Reading a minibinder interface one trial at a time

The target is a DUF4833 domain-containing protein from Parapedobacter, possibly a single domain of it: MQCCSLVQPSIQKNLWQYTRLKGYMSFVLLFSALGLIAQESKFNKKVVVDQLPVPNEKKQLFYLQRDPDENTVIYQLNMTDSVIDPDEPINVYWIRYAEGGVRKDLNFIQRTMAYGISHKPLGNGSYELRLTAYKSRPLRLSYCDKSKKYVVYASIDNREAILDRIFVRIDGGSQFNPDIAYFELKGRDTATFAPVTERIKPD

The starting design is a 79-residue minibinder: MSRFRRRLRSVIEEAARRKFPSEDDQRRFRDELDEMADEGELEGVVSLLRQGEFGLDPAVLDALDRDLAEELREERRRR

The site includes the target's helical residues F108, I109, T112 and M113, along with N107, Q175 and F176 in loops. All structures and outcomes here come from calculation, with no binding measurements behind them. A script picks the mutations, and each trial is compared with the baseline, the best design so far.

What does L48K do in the binder's third helix?

Result: Predicted binding is sharply reduced. L48 only grazes the target's I109 and M113, yet with lysine there the calculation finds no reliable pose. A charge may be costly beside these hydrophobic residues, or may upset the binder's own packing.

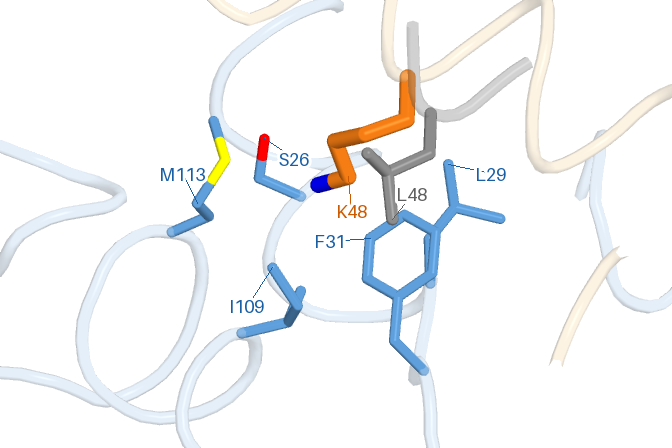
L48K near target I109 and M113, with the old side chain gray, the new one orange and target residues blue. Throughout, dashed lines are the polar contacts of just the one model drawn; the text follows the consensus of the predictions, so the two can differ.

How does E32Q+G44I fare?

Result: The pair is disfavored by the calculation. In the binder's second helix, E32 rests against target F108 and I109 and hydrogen-bonds to the backbone of both, while G44, in the third, just brushes target F176. The variant has no dependable pose, and either the lost charge or the added bulk could be responsible.

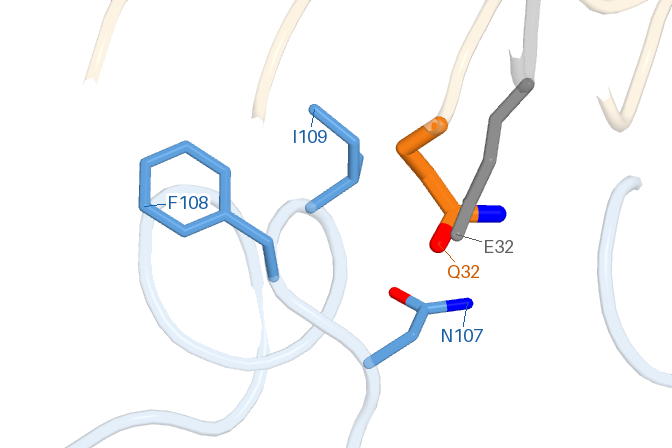
E32Q with target N107, F108 and I109.

What about F20M+D25E?

Result: This is a poorer predicted binder. The binder's loop residue F20 lies against target F108 and T112, and D25, in helix two, also touches F108. No convincing pose emerges after the change. Losing an aromatic partner for F108 is a plausible cause, but the longer acid could matter too.

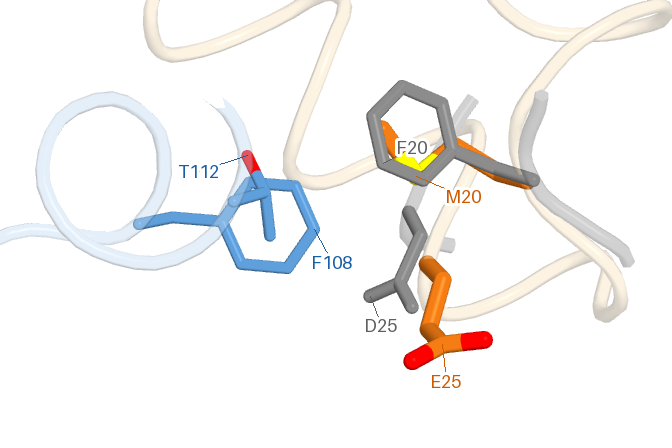
F20M+D25E with target F108 and T112.

What happens with R28M+S47E?

Result: Predicted binding is improved, and this becomes the baseline. In helix two, methionine keeps the contact R28 had with target F108 without placing a positive charge near target R111. In helix three, S47 hardly reaches target F176, whereas the longer E47 lies against F176 and N177 and hydrogen-bonds to S174 and the F176 backbone.

The pose shifts as well. Binder E32 trades its backbone hydrogen bonds for one to target N107, and binder L48 meets F176 as E41 leaves it. Neither mutation can be credited alone.

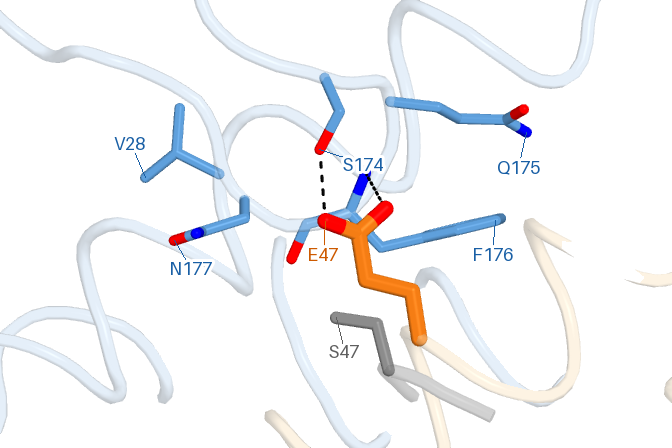
S47E with target S174, Q175, F176 and N177.

How does the calculation treat E32N?

Result: It is strongly disfavored. Here E32 hydrogen-bonds to target N107 and touches I109. Asparagine is both shorter and uncharged, and no trustworthy pose is found with it.

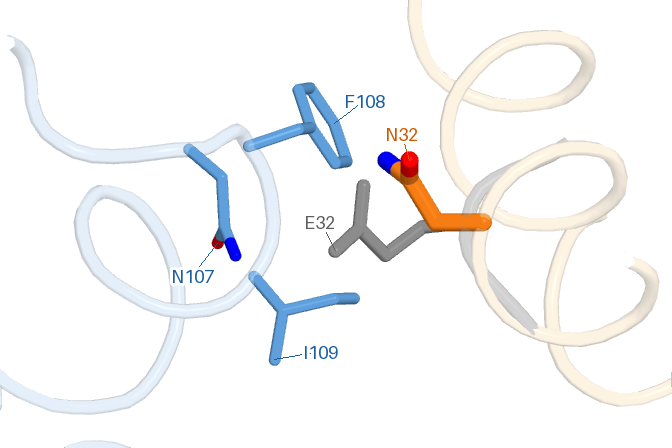
E32N laid onto the earlier design's pose, with target N107, F108 and I109.

What comes of F20W+M36I?

Result: This is a better predicted binder, and both mutations are carried forward. F20 touches target F108 and T112, while the larger W20 spans F108 and M113. In helix two, I36 has no consistent target contact, where M36 had touched F176.

In the shifted pose, binder K19 reaches M113, and E32 gives up its hydrogen bond to N107 to regain the F108 backbone. E47 loses its hydrogen bonds to S174 and F176. Tryptophan's broad ring may suit this hydrophobic patch, though the trial does not isolate it.

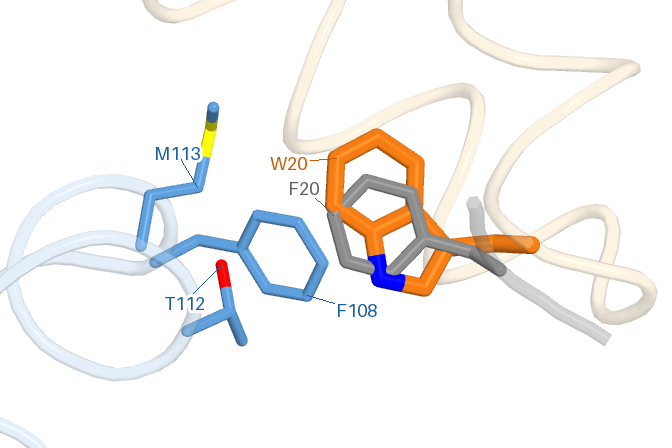
F20W with target F108, T112 and M113.

What is the effect of E32L?

Result: Predicted binding drops steeply. E32 now nestles against target N107, F108 and I109, hydrogen-bonding to the backbone of the last two. Leucine's side chain cannot make those bonds, which probably explains why no credible pose remains despite the hydrophobic neighbors.

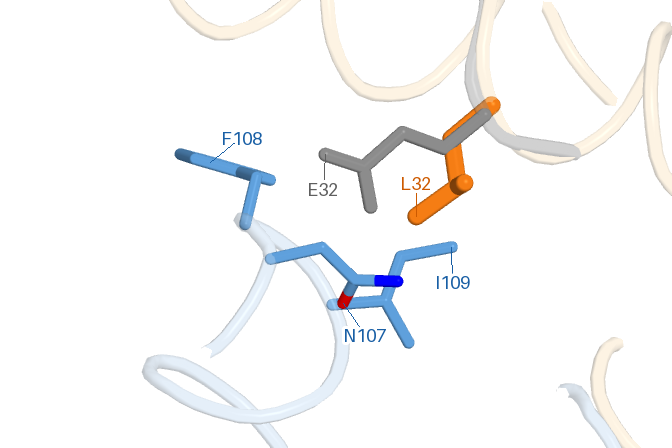
E32L laid onto the earlier design's pose, with target N107, F108 and I109.

And E32Q by itself?

Result: It is a much poorer predicted binder. The pose shifts, and glutamine hydrogen-bonds to target N107 and the I109 backbone but loses all contact with F108. Since it has nearly glutamate's shape, the missing carboxylate is the likely cause. Two charged oxygens can accept bonds from neighboring backbone NH groups more effectively than a neutral amide.

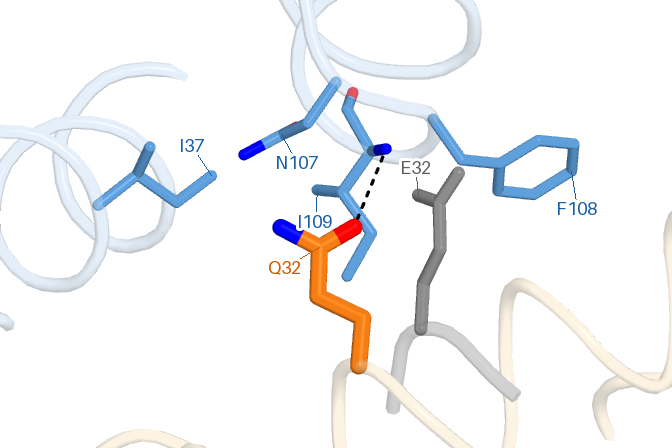
E32Q with target N107, F108 and I109.

Where does L48V land?

Result: The calculation disfavors it. L48 lightly touches target L30, I109 and M113. Valine settles against M113 alone, and binder K19 loses its contact with that residue. With lysine also disfavored here, leucine's size and shape may matter as well as its hydrophobicity.

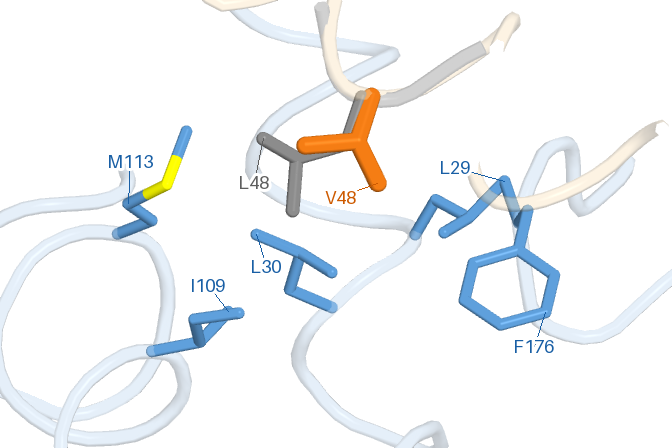
L48V with target L30, I109 and M113.

What does M28Q+E41N do?

Result: Predicted binding is essentially unchanged, so the baseline stays. Q28 touches target F108 as methionine did, and loop residue N41 keeps the hydrogen bond E41 makes to target Q175. The pose shifts, bringing binder L48 against I109 and costing E32 its backbone bonds. The contacts do not explain why that loss is tolerated.

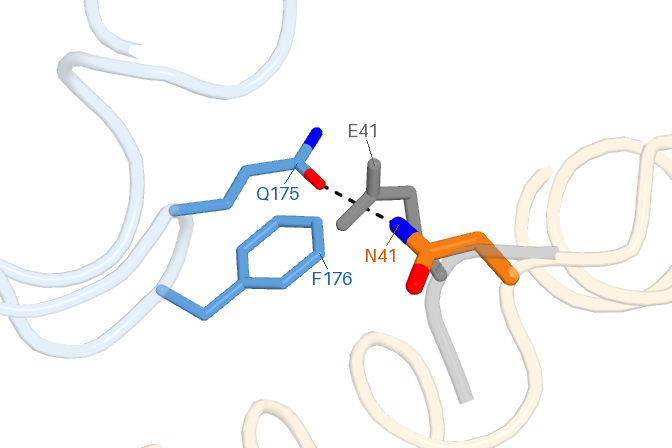
E41N with target Q175 and F176.

How about E32D?

Result: Predicted binding holds about level, and E32 is retained. Aspartate no longer leans on target F108 but keeps both backbone hydrogen bonds, and binder L48 gains contact with I109. Alongside the asparagine and glutamine trials, this suggests that the acid group matters more than side-chain length.

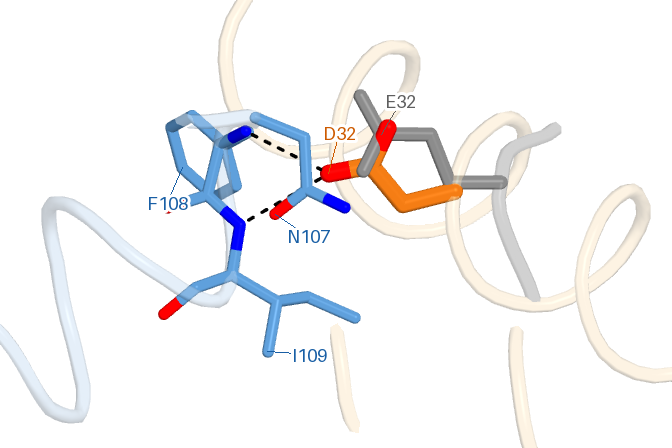
E32D with target N107, F108 and I109.

What follows from M28Y?

Result: This variant is heavily disfavored by the calculation. M28 lies against target F108, and with tyrosine no reliable pose is obtained. A rigid ring may fit poorly where the flexible arginine, methionine and glutamine all find room.

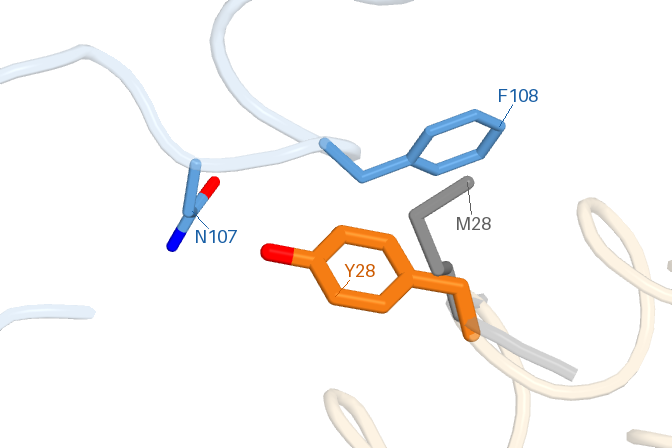
M28Y laid onto the earlier design's pose, with target N107 and F108.

How does E32D+F54L compare?

Result: Predicted binding is reduced. D32 preserves the backbone bonds, and L54, in a binder loop, still touches target M113 as F54 did. The pose shifts, however, and binder K19 leaves M113 to sit near the like-charged target K135, which forms a salt bridge with binder E53. Because E32D alone makes little difference, losing the F54 ring is the likelier cause.

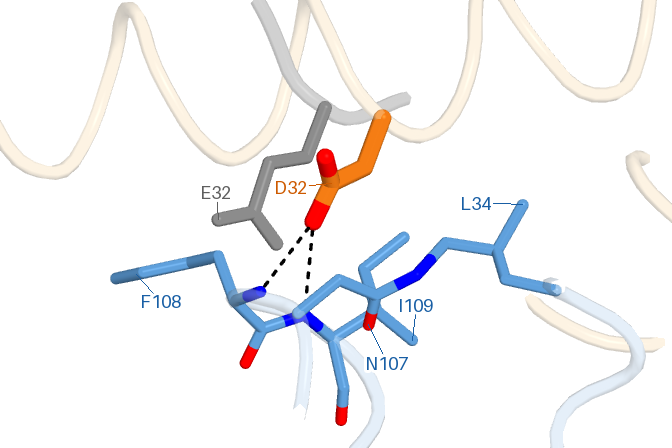
E32D with target N107, F108 and I109.

What about E32Q+E47W?

Result: The combination is a far poorer predicted binder. Glutamine again loses target F108 while keeping the I109 backbone bond. W47 touches target S26 instead of F176, and binder K19 loses M113. E32Q is already strongly disfavored alone, so little can be concluded about the tryptophan.

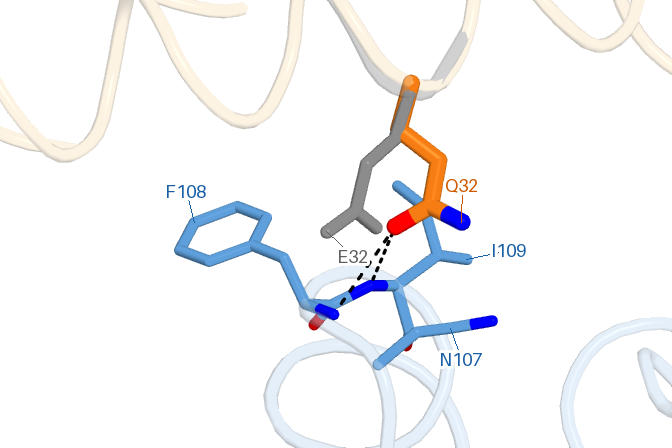
E32Q with target N107, F108 and I109, the old binder laid onto the new pose.

What does M28K bring?

Result: Lysine is favored by the calculation and joins the baseline. It lies against target F108 just as methionine does, so the contacts do not explain the gain. It does show that a positive charge is acceptable here in the model, a caution against attributing the R28M+S47E result simply to removing one.

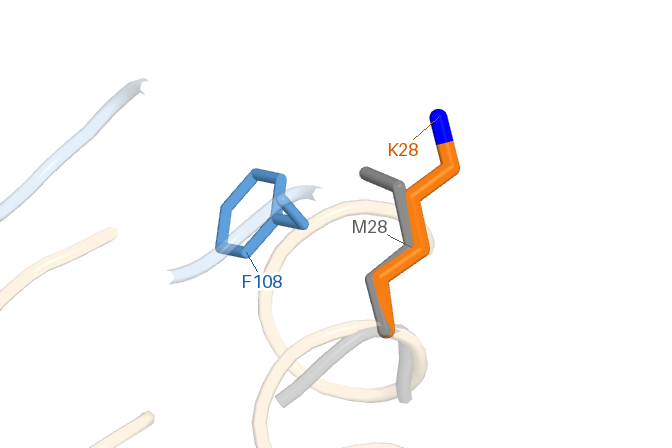
M28K with target F108.

The best design overall carries F20W+R28K+M36I+S47E relative to the start. It is a far better predicted binder, with a confidently modelled interface: MSRFRRRLRSVIEEAARRKWPSEDDQRKFRDELDEIADEGELEGVVELLRQGEFGLDPAVLDALDRDLAEELREERRRR

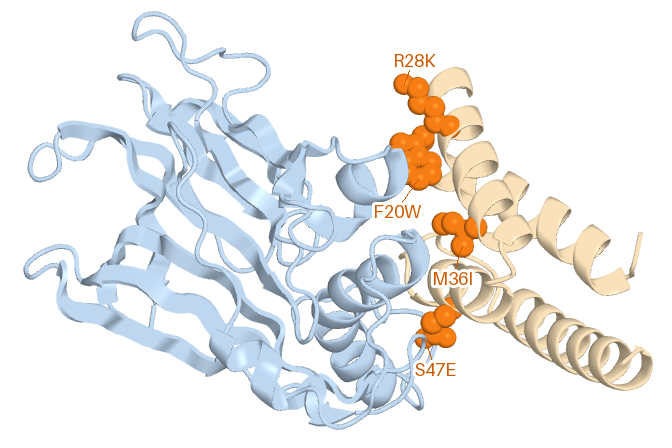
The final complex, with the target pale blue, the binder pale orange and side chains that differ from the start as orange spheres.

The predictions favor a binder that covers the target's hydrophobic F108, I109 and M113 while offering an acid to the backbone of F108 and I109. Binder position 32 supplies that acid, with glutamate and aspartate about equal. Aromatics at 20, 29 and 54 provide much of the cover, helped by K19, D25 and L33, although 29 is never varied and W20 arrives only together with I36. Position 28 suits a flexible chain beside F108, with lysine preferred to methionine. Leucine is preferred at 48, while E41 touches target F176 at the edge.

The changes the calculations argue against are an amide or leucine at 32, tyrosine at 28, lysine or valine at 48, and probably the loss of the ring at 54.